Student: The target is probable RNA-binding protein EIF1AD from the whitefly Bemisia tabaci, possibly just one domain: MTEPTAEQKIVKILSGKGNYLHEAELPDKTKFLISMPSKFRRNVWIKNGDFVIVDPIKEGNKVKGEISKVLTKDYIKYLRTANCWPEEFDEVKNEVSNRPPIEDSYSSSSSSDSE

The starting binder is a nanobody, numbered sequentially like the target: QVQLQESGGGLVQAGGSLRLSCAASGGTISTYNMAWFRQAPGKAREFAAGIYGDSGITDYEDSVKGRFTISRDNAKNTMYLQMNSLKPEDTAVYYCAAVEDDIWTPIYRASNYDYWGKGTQVTVSS

A model of the two together, with the target as the first chain:
Amino acid sequence: MTEPTAEQKIVKILSGKGNYLHEAELPDKTKFLISMPSKFRRNVWIKNGDFVIVDPIKEGNKVKGEISKVLTKDYIKYLRTANCWPEEFDEVKNEVSNRPPIEDSYSSSSSSDSE
Amino acid sequence: QVQLQESGGGLVQAGGSLRLSCAASGGTISTYNMAWFRQAPGKAREFAAGIYGDSGITDYEDSVKGRFTISRDNAKNTMYLQMNSLKPEDTAVYYCAAVEDDIWTPIYRASNYDYWGKGTQVTVSS
Repeated sequence: MTEPTAEQKIVKILSGKGNYLHEAELPDKTKFLISMPSKFRRNVWIKNGDFVIVDPIKEGNKVKGEISKVLTKDYIKYLRTANCWPEEFDEVKNEVSNRPPIEDSYSSSSSSDSE
Repeated sequence: QVQLQESGGGLVQAGGSLRLSCAASGGTISTYNMAWFRQAPGKAREFAAGIYGDSGITDYEDSVKGRFTISRDNAKNTMYLQMNSLKPEDTAVYYCAAVEDDIWTPIYRASNYDYWGKGTQVTVSS
């Protein structure tokens, strides 16, 4: 497990957009499209609410980043211990309700597209 | 260089609808982040809805989500705000704003916007 580089970003997956594209958000709620690189497409499953590390794409049109790493719970725990985890993502994760979000078939803590 | 002009404001009864337009000139809006901000009397200007430049991702303030729809017609170089189920608290001057799309730029922060329209009044009577 490695820490993100200075240029890499930790982002939250909001939704799939087809063609291996995902809508994601930064801790400050900035939203953009990211791509799943071909090396992961057969082996990696991503769902809404997952976290990933992305490499920024400065010169891209629609797509602003490419997924470098899909973060597991153990990886996230490692990043917390290394002081590399954004606190803003804990606010979303720490919803006080003991029940799952009712109006969605999946958890989406605050974004515009939680049903 | 980019100039923005809002239109479509007016007086409407609560529960009614309005469609605001923001016509742009001096630049192509399809690559700009654009947003609608609103300012009620005696209140700070607040974000209502935004659309990211190249991606076209939209975002909304919670109080308007599900009632307002932002859209863009690149052929007409115009952004729209469809406002449905209007409430008296939606009464405000509505401003369109634009800024060149830059990687990792928040859509909701007014200080990030370079170009502003003059505003159009929306008044919702009870």

Where does it sit?

Tutor: Its CDR2 and CDR3 loops cover target strands bearing L26, K31, F32 and L33, plus loop residues including D28 and K64. All structures and binding effects here are computed, not measured.

Student: What does Y108F do in the binder's CDR3?

Tutor: Predicted binding is reduced. Y108 lies against target D28 and K29 and hydrogen-bonds to the D28 backbone. The mutant has no reliable pose, suggesting that this arrangement depends on the hydroxyl phenylalanine lacks.

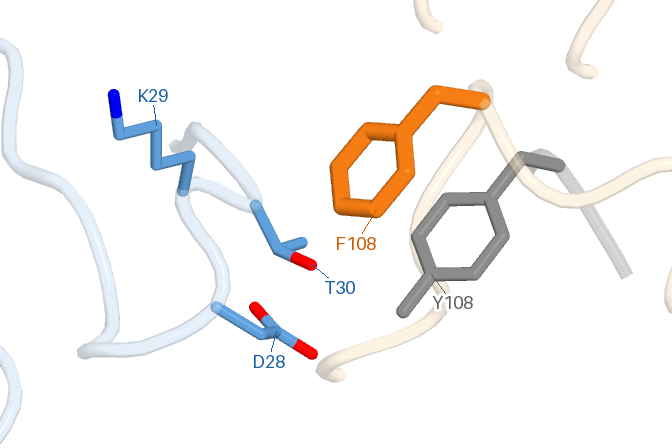
Y108F beside target D28, K29 and T30, with the old side chain gray, the new orange and target residues blue. The close-ups each come from a single predicted structure, whose polar contacts are dashed; the text goes by what most predictions agree on, which may be fewer bonds.

Student: And D59W+I103W?

Tutor: The pair reduces predicted binding. Binder D59, in CDR2, forms a salt bridge with target K31, while I103, in CDR3, touches target K64. Lost charge or added bulk could explain why no convincing complex emerges.

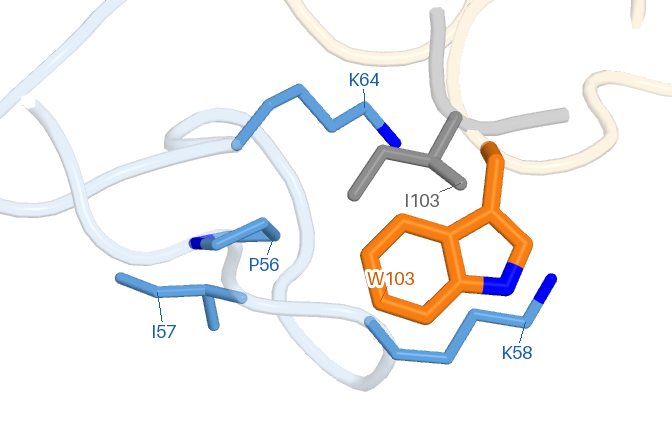
I103W overlaid on the earlier pose, near target P56, I57, K58 and K64.

Student: What about T105I in CDR3?

Tutor: Again, predicted binding is reduced. T105 only grazes target T30, so its contacts hardly explain why the mutant's placement becomes uncertain.

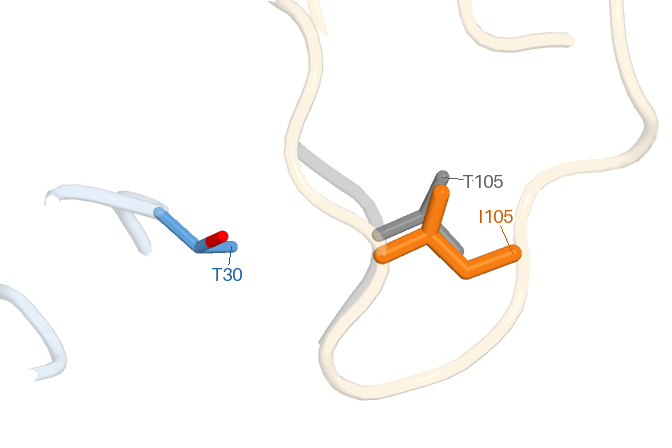
T105I beside target T30.

Student: Next door, P106S?

Tutor: It reduces predicted binding. P106 just brushes target D28 and T30, yet the mutant lacks a dependable pose. Proline's rigidity may help shape this version of the loop.

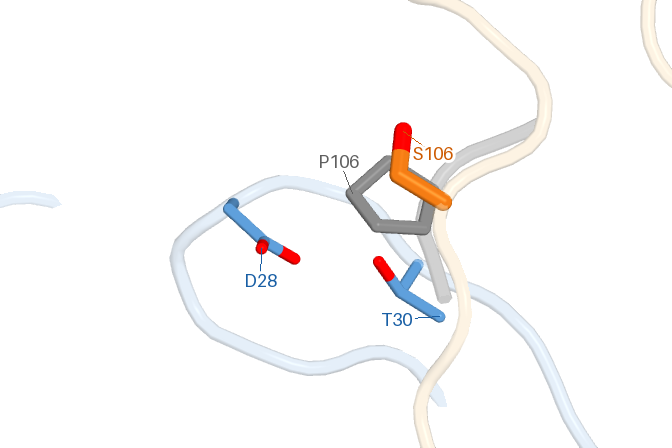
P106S overlaid on the earlier pose, near target D28 and T30.

Student: How does Y52A+D54T fare in CDR2?

Tutor: Predicted binding is reduced. Binder Y52 rests against target K31 and hydrogen-bonds to its backbone; D54 touches target N61 and pairs with K64. Ring and charge vanish together, so either loss might account for the unresolved pose.

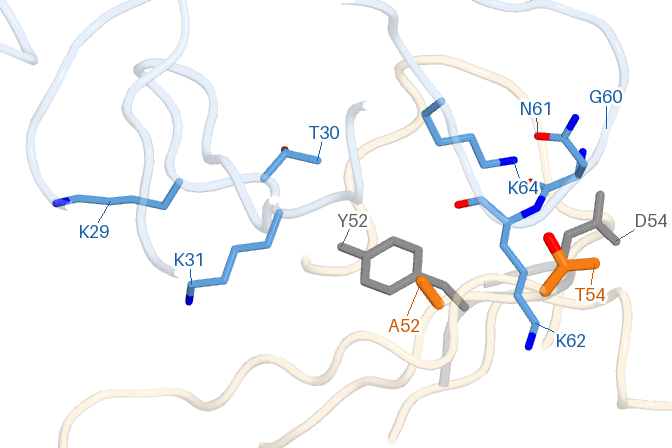
Y52A+D54T near target K31, N61, K62 and K64.

Student: What happens with I103M?

Tutor: Predicted binding is essentially unchanged. Methionine leans on target K64 as isoleucine does, and presumably either suits the lysine's hydrocarbon stem. The starting binder remains the best design so far.

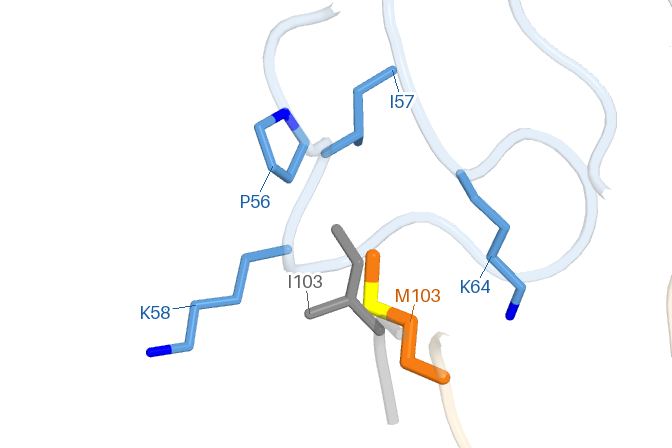
I103M near target P56, I57, K58 and K64.

Student: And D59L?

Tutor: This substitution reduces predicted binding. Leucine is near aspartate in size but cannot form the salt bridge to target K31. With no trustworthy pose left, the charge seems important.

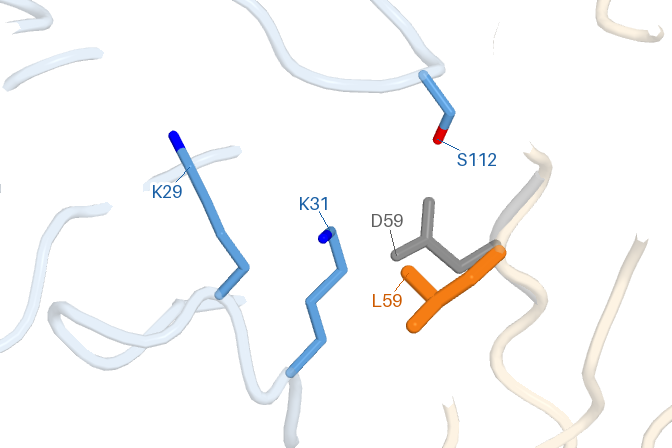
D59L overlaid on the earlier pose, near target K29, K31 and S112.

Student: What of P106N+A110E in CDR3?

Tutor: Predicted binding is reduced, and the docking is uncertain. Binder P106 has only marginal contacts and A110 no lasting ones, so the interface offers little explanation.

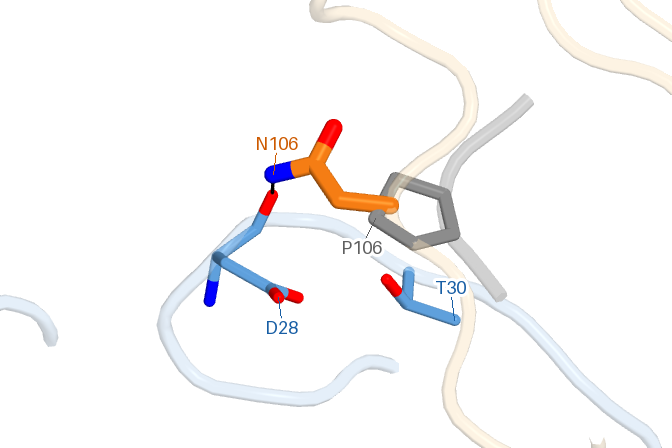
P106N beside target D28 and T30.

Student: And I103P+P106L?

Tutor: Together they reduce predicted binding. Removing one proline and introducing another could distort CDR3, including the I103 contact with target K64, but there is no credible pose to check.

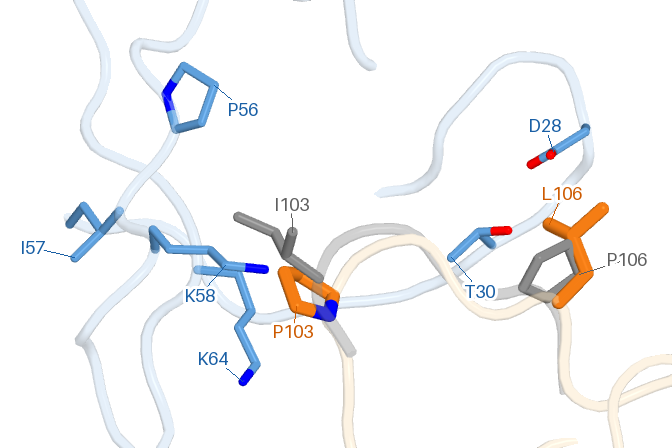
I103P+P106L overlaid on the earlier pose, near target D28, T30, P56 and K64.

Student: How about D102G+P106S in CDR3?

Tutor: Predicted binding is improved, making this the best design so far. D102 has no steady target contact, whereas G102 skims target K64; S106 brushes D28 and T30 as proline does. Binder Y52 gains contact with target T30, and W104 with V54. Binder Y108 moves its backbone hydrogen bond from target D28 to K29.

Since P106S alone is unfavorable, glycine may let the loop settle differently, though D102G is not tested by itself.

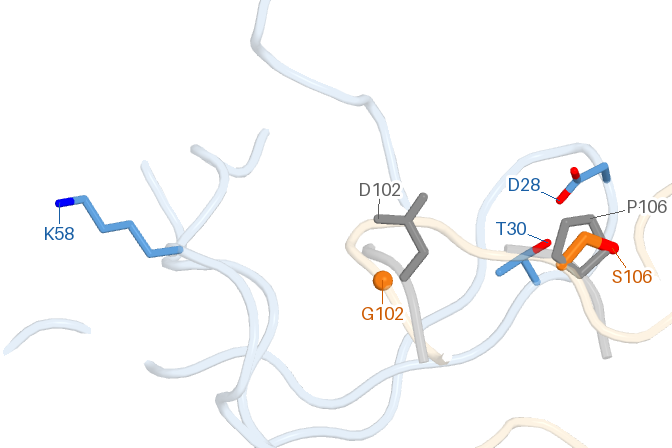
D102G+P106S near target D28, T30 and K58.

Student: With that pair kept, what does S55R do in CDR2?

Tutor: Predicted binding is sharply reduced, with no clear pose. The small S55 sits against target L33. Arginine may be too large there, and its positive charge may be repelled by nearby target lysines.

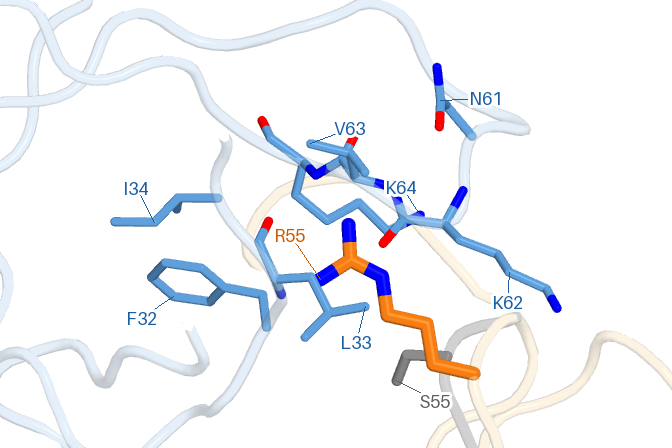
S55R overlaid on the earlier pose, near target L33, K62 and K64.

Student: And D54E?

Tutor: Predicted binding is greatly improved, so this becomes the best design so far. D54 touches target K62 and forms a salt bridge with K64. In a shifted pose, E54 lies against N61 and K62 without that bridge. The longer side chain may fit this target loop better while keeping a negative charge near its lysines.

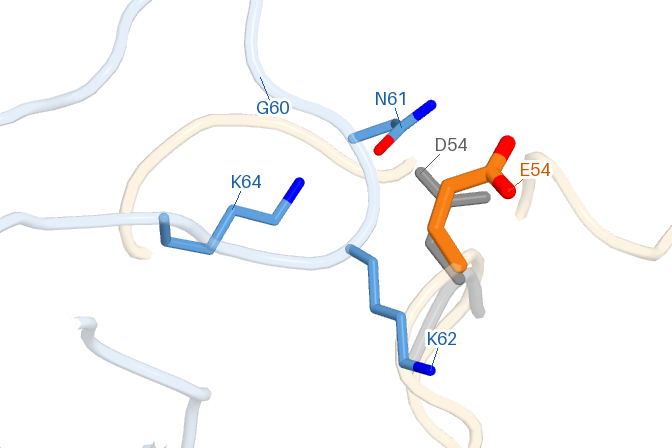
D54E beside target G60, N61, K62 and K64.

Student: Building on that, I103T?

Tutor: It reduces predicted binding. I103 now nestles against target P56 and K64. Threonine gives up both and hydrogen-bonds to the target's I57 backbone as the pose moves. Considering the tolerated methionine, nonpolar contact seems worth more here than that bond.

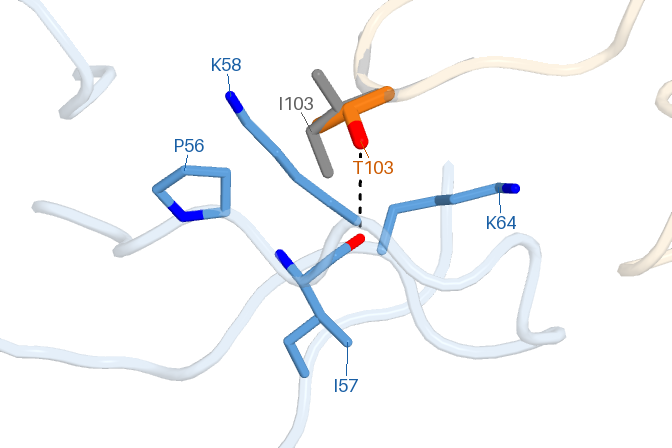
I103T near target P56, I57 and K64, with the old binder overlaid on the new pose.

Student: What does Y108F do in this background?

Tutor: Here predicted binding is improved, giving a new best design so far. Y108 hydrogen-bonds to target K31 and the K29 backbone. F108 loses those bonds but stays against K29 in an adjusted pose. The contacts don't explain the gain, but the intervening substitutions apparently make the hydroxyl dispensable.

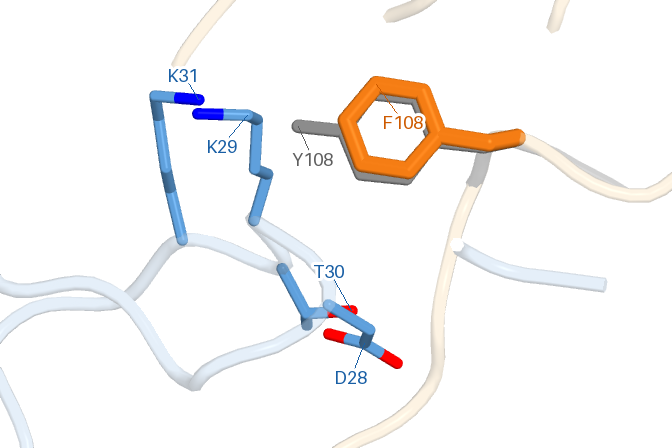
Y108F near target D28, K29 and K31, with the old binder overlaid on the new pose.

Student: From there, Y52D+R109H?

Tutor: Predicted binding is strongly reduced, and no pose is convincing. Binder Y52 contacts target T30 and K31 and bonds to the K31 backbone, while R109, in CDR3, only grazes target S114. Losing the tyrosine is the likelier cause, but neither substitution is isolated.

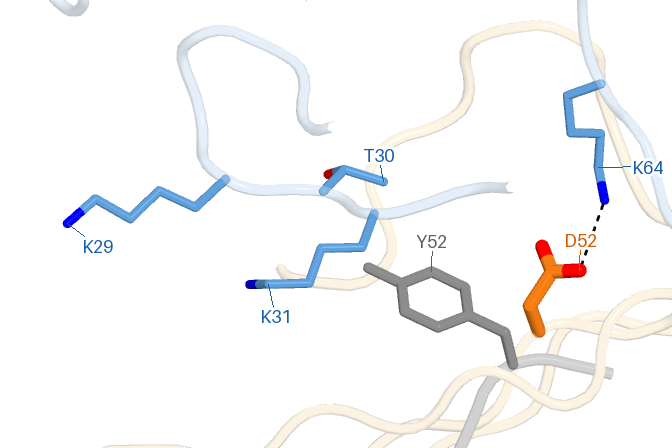
Y52D near target K29, T30, K31 and K64.

Student: Which design is best overall?

Tutor: It carries D54E+D102G+P106S+Y108F, with a confidently modelled interface and predicted binding greatly improved over the start: QVQLQESGGGLVQAGGSLRLSCAASGGTISTYNMAWFRQAPGKAREFAAGIYGESGITDYEDSVKGRFTISRDNAKNTMYLQMNSLKPEDTAVYYCAAVEDGIWTSIFRASNYDYWGKGTQVTVSS

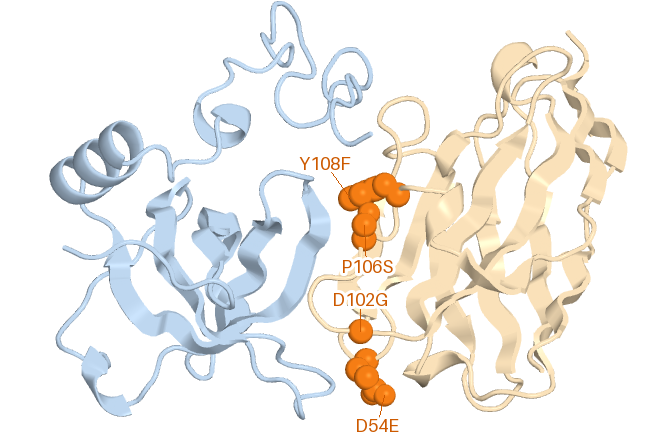
The final complex, with the target pale blue, the binder pale orange and changed side chains as orange spheres.

Student: So what does this target want from a binder?

Tutor: The predictions favor acidic groups and hydrocarbon surfaces around its lysines. In the binder's CDR2, Y52 and D59 hold target K31, the small S55 meets L33, and the longer acid E54 reaches N61 and K62. Binder I57, never varied, covers target E23, K31, F32 and L33.

In CDR3, the likewise unvaried D101 pairs with target K64, and W104 spreads across K9, L26, F32, V54, P56 and K64. Position 103 favors a medium-sized nonpolar side chain. G102 and S106 are favored as a pair, and F108 against target K29 only with that pair and E54 present.

The predictions argue against arginine at binder position 55, losing the charge at 59, threonine at 103, isoleucine at 105 and, less certainly, replacing Y52. They also warn against assuming that a substitution behaves the same once the rest of the binder changes.